Designing a nanobody against a helical surface of a Streptomyces DUF6415 protein

A helical surface rich in alanine gives a binder little to grip. At this site on a DUF6415 family natural product biosynthesis protein from Streptomyces, small and nonpolar side chains lie among charged and polar ones. The chemical problem is to cover the nonpolar surface closely without stripping polar groups of water and leaving them unpaired.

Target sequence: MARADGTNSTLPVDVTLISETVSTALESREGTPDRATCETWYRWLAGHLALLAPIAVEQAPRWRDPQRTLLVEATAASVTRALADGLPADRHAAYVYVQELARECRGLLGLVLDQPRDGQ

Starting nanobody: QWQLVESGGGLVQAGGSLRLSCTASGFTFSNYGMGWYRQTAGNEREWVAFIISAGITSYADSVKGRFTISRDNAKNTVYLQMNSLKPEDTAVYYCAAVDLRDPGTRHWGQGTPVTVSS

Co-folded model of the target and the binder:
Amino acid sequence: MARADGTNSTLPVDVTLISETVSTALESREGTPDRATCETWYRWLAGHLALLAPIAVEQAPRWRDPQRTLLVEATAASVTRALADGLPADRHAAYVYVQELARECRGLLGLVLDQPRDGQ
Amino acid sequence: QWQLVESGGGLVQAGGSLRLSCTASGFTFSNYGMGWYRQTAGNEREWVAFIISAGITSYADSVKGRFTISRDNAKNTVYLQMNSLKPEDTAVYYCAAVDLRDPGTRHWGQGTPVTVSS
Repeated sequence: MARADGTNSTLPVDVTLISETVSTALESREGTPDRATCETWYRWLAGHLALLAPIAVEQAPRWRDPQRTLLVEATAASVTRALADGLPADRHAAYVYVQELARECRGLLGLVLDQPRDGQ
Repeated sequence: QWQLVESGGGLVQAGGSLRLSCTASGFTFSNYGMGWYRQTAGNEREWVAFIISAGITSYADSVKGRFTISRDNAKNTVYLQMNSLKPEDTAVYYCAAVDLRDPGTRHWGQGTPVTVSS
């Protein structure tokens, strides 16, 4: 099942898996998932973010774009906090948090895939 | 088997400094995020600082500007430099290792006590 053009073998990320995790968390629903489900998505999303953040931070100076650098730094700090904090206890707060992480994961994946290409 | 050993705790006057160290063994250190947490009697363990890799750090608001987390991958060691210490920083400090591929699972050290006197 082919998904994205992650055929550039220099990127050690499973774009399909990350995209599916994001899509699952952001799917429209009639009710709030139970907290155990949100906990599972949190673990997946936080893991994806932890993989992506170092890649984005390593790449950031090569863009020579202050706005992109600020965004990457803010995202990396947010990822670090997510790894440290854990998921809110309240079910509804947990679901909102997971949706926020999913949007952040989607954004960070985009930053990582948009590689700086100067003679490479 | 994996092991985390904290050191550097002790008694210090308010306004003073301490440097905590945590040395890891039994796992590939570079695959883990490392953090410091603290606990006072009768309370839940509180996050203090966390580091994913060189230059990717975050701090609890109560310690920002005073504490600095760092790591030395060649020595499998994470550090917490604690400056401008206050009596409310008194706690047992624990090192934690978080598998970056499965962040729900944490490995904990035994803890090192820190007492900050007035």

All structures here are computed, and every verdict on binding is a prediction drawn from a modelled interface, not a measurement. Residues are numbered sequentially along each chain, without an antibody numbering scheme. Substitutions are always in the nanobody, and each variant is made from and compared with the template, the best design up to that point.

1. What happens with Leu100→Phe and Thr105→Glu, both in CDR3? Result: Predicted affinity decreases sharply, and the starting design remains the template. Leu100 rests against target Ala50, while Thr105 only grazes target Arg43. The variant has no reliably modelled position on the target. A phenyl ring may fit poorly where leucine sat, but its effect cannot be separated from that of the new charge.

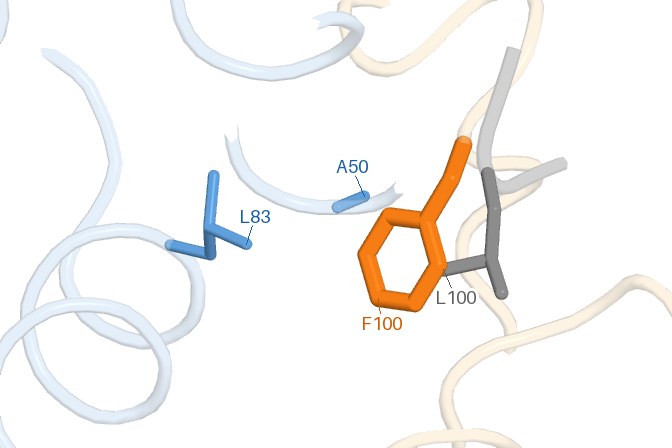
Leu100→Phe near target Ala50 and Leu83, with the old side chain gray, the new one orange and target residues blue, as in all close-ups. These views use one predicted model apiece and draw its polar contacts as dashes; the text goes by what most predictions agree on, which may be fewer bonds.

2. How does Tyr59→Lys in CDR2 fare together with Arg106→Met in CDR3? Result: The pair is predicted to be strongly deleterious and is dropped. Tyr59 has marginal contact with target Arg81, whereas Arg106 hydrogen-bonds to the backbone of target Leu83. Methionine's side chain cannot donate that bond, which may help explain why no convincing complex emerges.

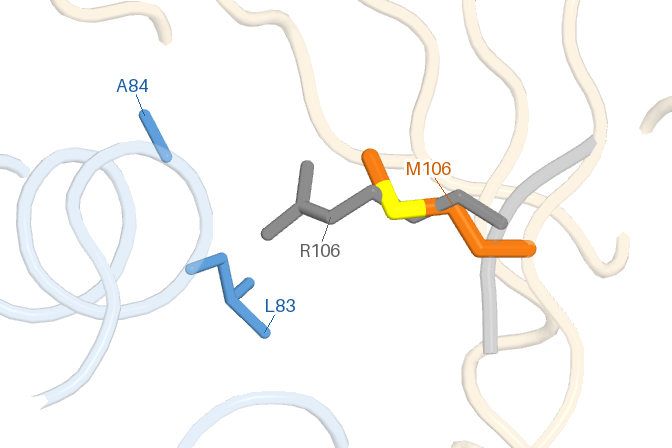
Arg106→Met, overlaid on the template's pose, beside target Leu83 and Ala84.

3. What does Ala54→Glu do in CDR2? Result: The modelled interface improves greatly, and this variant becomes the template. Neither alanine nor glutamate makes a persistent target contact here. Elsewhere, nanobody Pro103, which lay against target Ala46, Gly47 and Leu83 from the start, gains packing against target Arg43. The contacts do not explain how the substitution produces so large a gain.

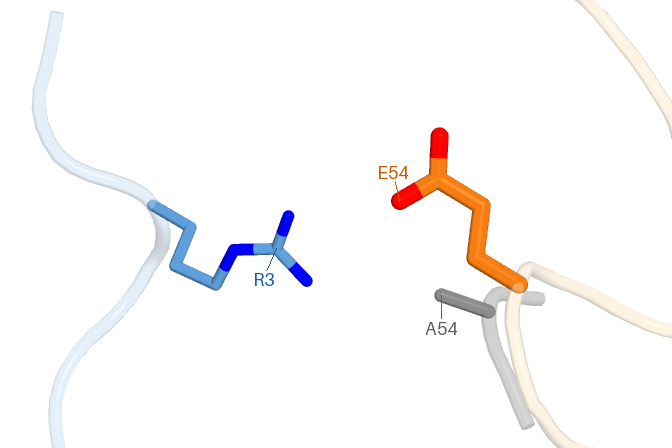
Ala54→Glu, drawn with target Arg3.

4. What follows from Ile52→Ser in CDR2 plus Arg106→Leu? Result: The variant is expected to be a much weaker binder, so the template stands. Ile52 packs against target Thr80 and Leu83, and in this template Arg106 hydrogen-bonds to target Tyr42 and the backbone of Leu83 and Ala84. The variant cannot be placed with confidence. Serine offers less nonpolar surface and leucine has no side-chain donor, so either could be responsible.

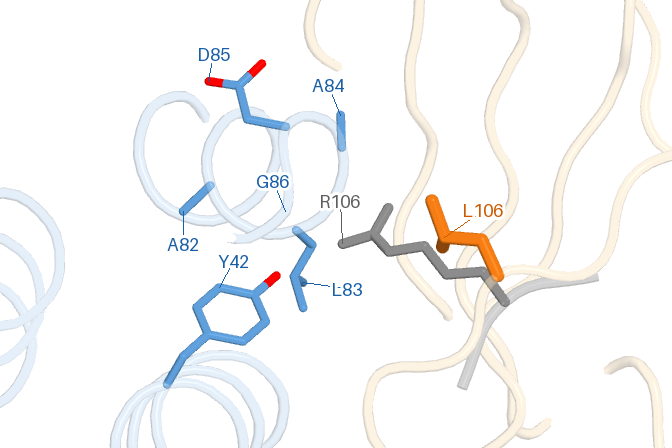
Arg106→Leu, overlaid on the template's pose, with target Tyr42 and Ala82 through Gly86.

5. How do the CDR3 substitutions Gly104→Asp and Arg106→Met behave together? Result: They underperform badly in silico and are discarded. Gly104 lightly brushes target Glu39, Tyr42 and Arg43, so aspartate would add bulk and charge near both an acid and a base. Methionine again gives up the hydrogen bonds of Arg106. With no dependable model of the complex, both explanations remain inferences.

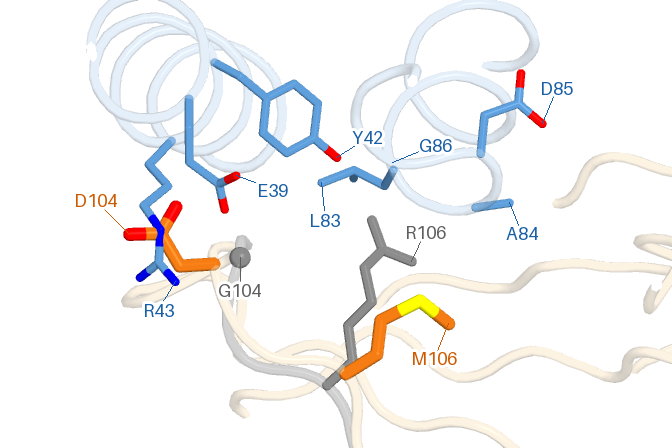
Gly104→Asp and Arg106→Met on the template's pose, with target Glu39, Tyr42, Arg43 and Leu83 through Gly86.

6. What is the effect of Phe50→Asp with Glu54→Leu in CDR2? Result: Predicted affinity decreases steeply, and neither substitution is kept. Phe50 covers target Thr80, Leu83 and Ala84, a largely nonpolar patch where burying a carboxylate should be costly. The variant, whose binding mode is unresolved, also loses the glutamate favored in variant 3, so the blame cannot be assigned to one position.

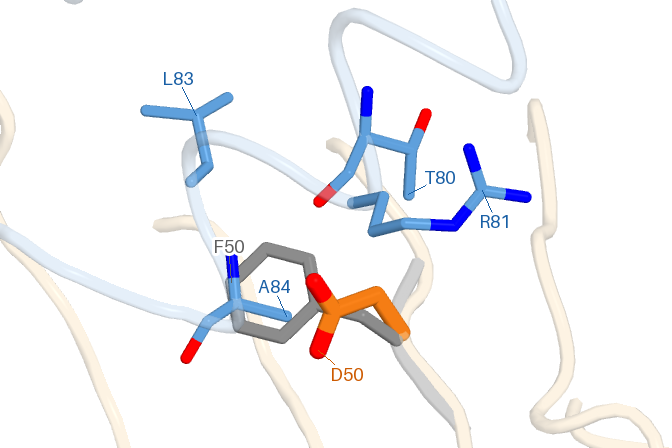
Phe50→Asp on the template's pose, with target Thr80, Arg81, Leu83 and Ala84.

7. What comes of pairing Ile52→Leu with Asp102→Tyr in CDR3? Result: The modelled interface deteriorates severely, and the template is unchanged. Asp102 forms a salt bridge with target Arg43 that neutral tyrosine cannot reproduce. Leucine is as nonpolar as Ile52 but branches differently, which could alter its fit against target Thr80 and Leu83. No trustworthy pose is available to distinguish these effects.

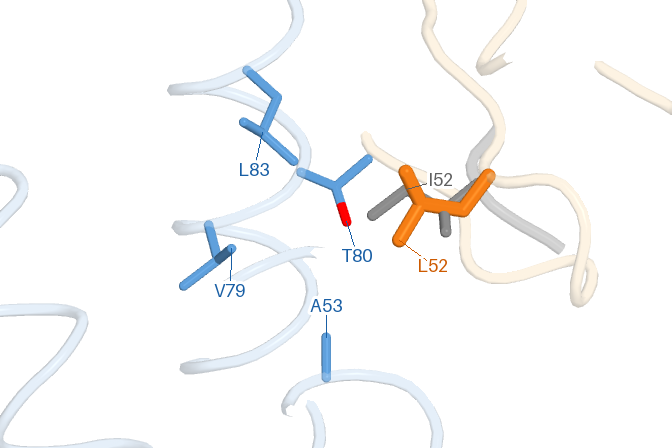
Ile52→Leu with target Ala53, Val79, Thr80 and Leu83.

8. How does the design respond to Thr57→His in CDR2 and Thr105→Ile in CDR3? Result: It is expected to be a stronger binder, and both substitutions enter the template. Thr57 skims target Ala77 and Thr80, while histidine skims only Thr80. Position 105 stays in glancing contact with target Arg43. These peripheral contacts neither explain the gain nor show which substitution supplies it.

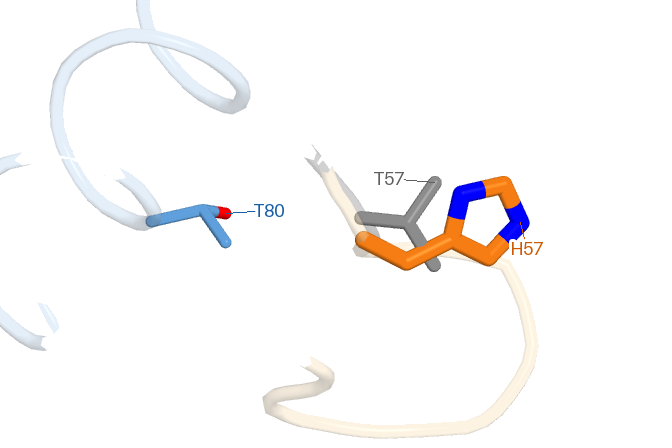
Thr57→His beside target Thr80.

9. What about Tyr59→Gln with Asp102→Glu? Result: This combination is predicted to be highly deleterious and is set aside. Tyr59 has no lasting target contact in this template, while Asp102 pairs with target Arg43. Glutamate preserves the charge, yet the variant finds no well-defined pose. The salt bridge may need aspartate's shorter reach, although an indirect effect of losing Tyr59 is also possible.

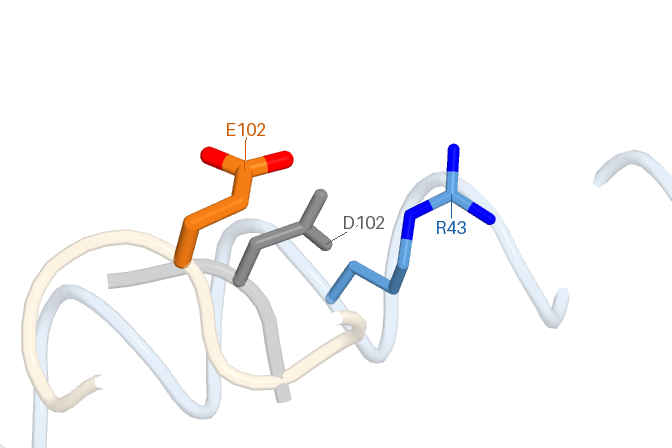
Asp102→Glu beside target Arg43.

10. What does Arg106→Gln do on its own? Result: Predicted affinity decreases greatly, so arginine stays. The template's hydrogen bonds to target Tyr42 and the backbone of Leu83 and Ala84 give way to an uncertain pose. Glutamine can donate hydrogen bonds but is shorter and uncharged, which suggests that polarity alone is insufficient here.

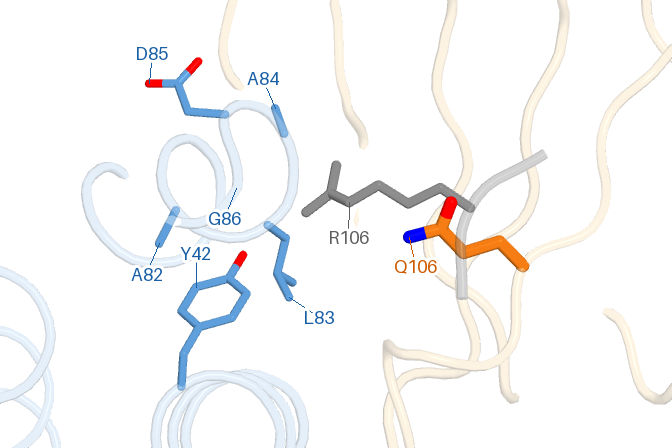
Arg106→Gln with target Tyr42 and Ala82 through Gly86.

11. How does Arg106→Tyr compare with the template? Result: It underperforms by a wide margin in silico and is not adopted. Tyrosine is large and carries a hydroxyl, but no credible complex shows it taking over arginine's bonds to target Tyr42, Leu83 and Ala84. The site probably favors the guanidinium group, which presents several donors and a positive charge on a flexible chain.

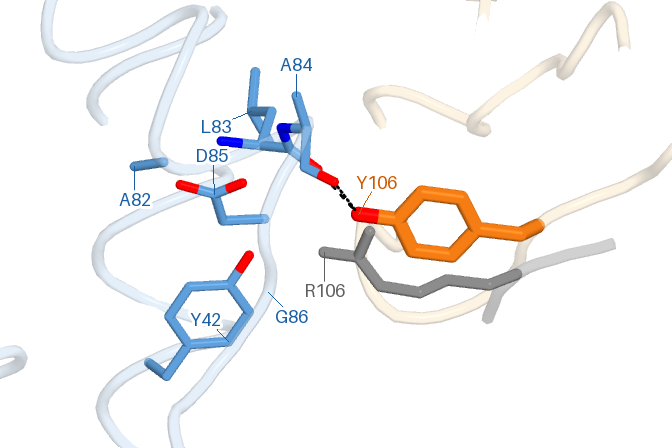
Arg106→Tyr with target Tyr42 and Ala82 through Gly86.

12. What happens with Tyr32→Phe in CDR1 and Ser58→Val in CDR2? Result: Predicted affinity increases, and both are carried forward. Position 32 has no persistent target contact before or after. Ser58 meets target Thr80, whereas valine also reaches Ala77 and Arg81, plausibly because its branched, nonpolar side chain covers more of the helix. Nanobody Trp47 gains a hydrogen bond to target Asp85, while Arg106 loses its bond to the target Ala84 backbone. Valine's contribution is not isolated.

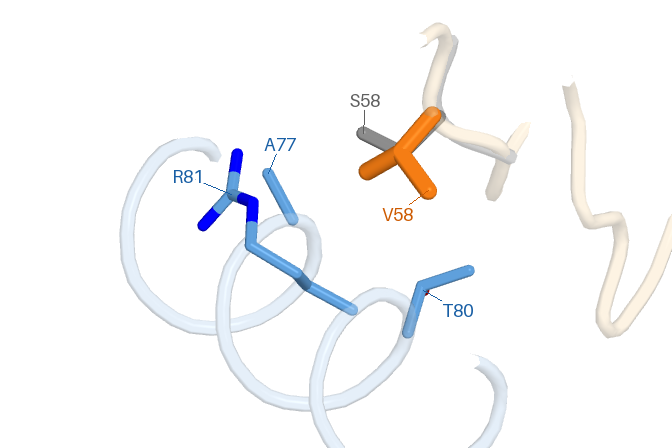
Ser58→Val with target Ala77, Thr80 and Arg81.

13. What follows when Val98→Thr in CDR3 accompanies Arg106→Gln? Result: The variant is expected to be a far weaker binder, and the template holds. Val98 only just reaches target Leu83, while Arg106 bonds to that residue's backbone and to target Tyr42. No reliable pose survives the change. Glutamine alone caused a large predicted loss in variant 10, so it may suffice here too.

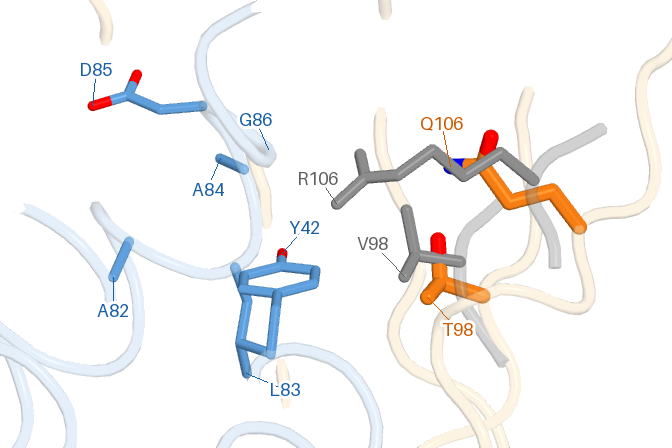
Val98→Thr and Arg106→Gln with target Tyr42 and Ala82 through Gly86.

14. How do Val58→Ser and Gly104→Asp fare together? Result: The modelled interface deteriorates markedly, and both are rejected. Serine retains contact with target Thr80 but loses Ala77 and Arg81. Asp104 makes a salt bridge with target Arg43, and Arg106 regains its bond to the target Ala84 backbone. However, nanobody Trp47 loses its bond to target Asp85, and nanobody Phe50 and Leu100 no longer pack against target Leu83. The new polar contacts apparently cannot repay these losses.

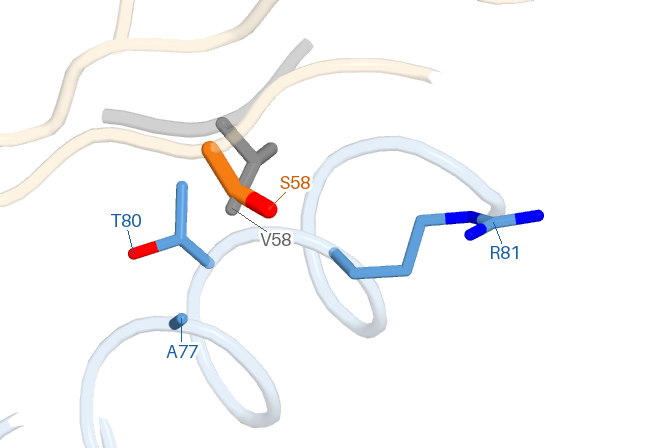
Val58→Ser with target Ala77, Thr80 and Arg81.

15. What is the effect of Ile52→Ser alone? Result: It is predicted to be strongly deleterious, so isoleucine is retained. Ile52 lies against target Thr80 and Leu83, whereas the serine variant has no settled placement. This isolates a substitution from variant 4 and suggests that a small polar side chain leaves the patch poorly covered.

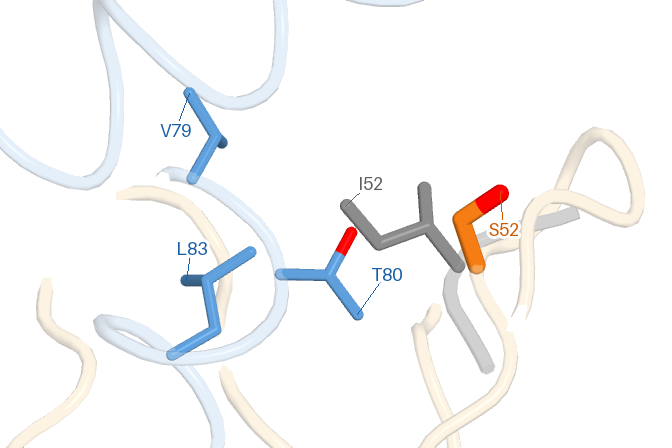
Ile52→Ser on the template's pose, with target Val79, Thr80 and Leu83.

16. What does Ile52→Tyr do at the same position? Result: Predicted affinity decreases sharply, leaving the template as it is. Isoleucine's packing against target Thr80 and Leu83 has no dependable counterpart in the variant's model. Since both a smaller and a larger replacement fare poorly, the position seems to need a compact aliphatic shape.

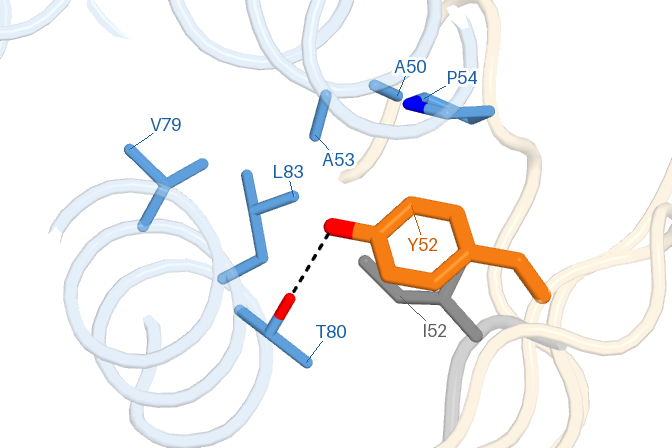
Ile52→Tyr with target Ala50, Ala53, Pro54, Val79, Thr80 and Leu83.

17. What comes of Phe50→Tyr with Arg106→Phe? Result: The variant underperforms heavily in silico and is dropped. Tyrosine adds a hydroxyl to the ring covering target Thr80, Leu83 and Ala84, while phenylalanine cannot supply arginine's hydrogen bonds to target Tyr42 and Leu83. The complex is too uncertain to interpret. Because replacing Arg106 alone was already costly, this says little about tyrosine at position 50.

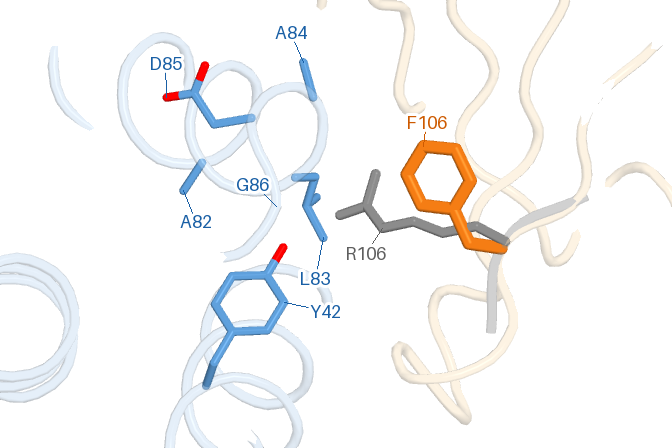
Arg106→Phe on the template's pose, with target Tyr42 and Ala82 through Gly86.

18. How does the design respond to Phe50→Ser? Result: It is expected to be a much weaker binder, and phenylalanine is kept. With the ring gone from target Thr80, Leu83 and Ala84, no clear binding mode is found. Serine is probably too small and polar to replace that broad contact, a reading also consistent with aspartate in variant 6.

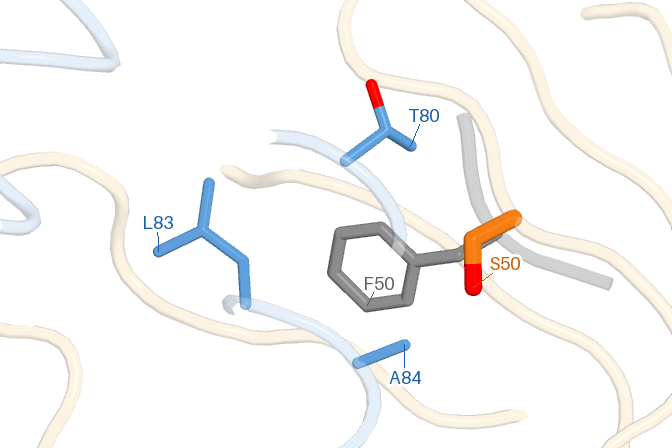
Phe50→Ser with target Thr80, Leu83 and Ala84.

The best design overall is variant 12, which carries Tyr32→Phe, Ala54→Glu, Thr57→His, Ser58→Val and Thr105→Ile. It far outperforms the starting nanobody in silico, and its interface is modelled with confidence.

Final nanobody: QWQLVESGGGLVQAGGSLRLSCTASGFTFSNFGMGWYRQTAGNEREWVAFIISEGIHVYADSVKGRFTISRDNAKNTVYLQMNSLKPEDTAVYYCAAVDLRDPGIRHWGQGTPVTVSS

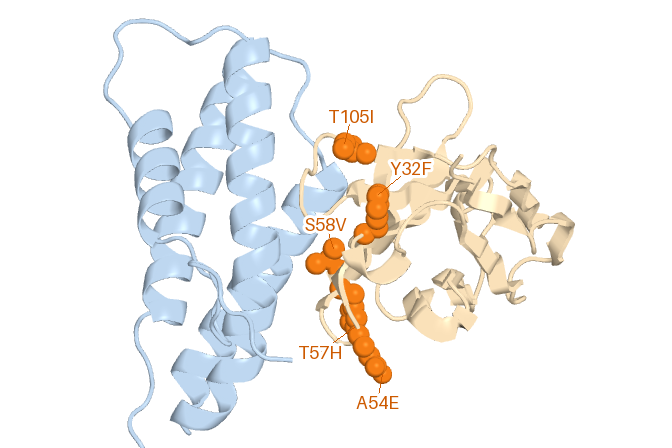
The whole final complex, with the target pale blue, the nanobody pale orange and side chains that differ from the start as orange spheres.

The predictions favor a binder that lays nonpolar side chains along the target helix from Ala77 to Ala84. That means an aromatic ring at Phe50, a compact aliphatic group at Ile52 and, on the evidence of paired substitutions, a small branched one at Val58. Nanobody Ile56 extends the cover to target Pro54 and Val57, while Leu100 and Pro103 link target Leu83 to the helix bearing Ala46 and Ala50. Glutamate at nanobody position 54 is also favored, for reasons the contacts leave open.

Around this packing, the models favor specific polar partners: Asp102 for target Arg43, and Arg106 for target Tyr42 and the Leu83 backbone. In the nanobody framework, Trp47 packs against target Arg81 and Ala84 and bonds to Asp85, and Tyr37 bonds to the target Ala84 backbone. The predictions argue against small polar residues at positions 50 and 52, tyrosine at 52, and replacing Arg106. More tentatively, since these changes come only in pairs, they discourage altering Leu100 or Asp102 and putting aspartate in place of Gly104.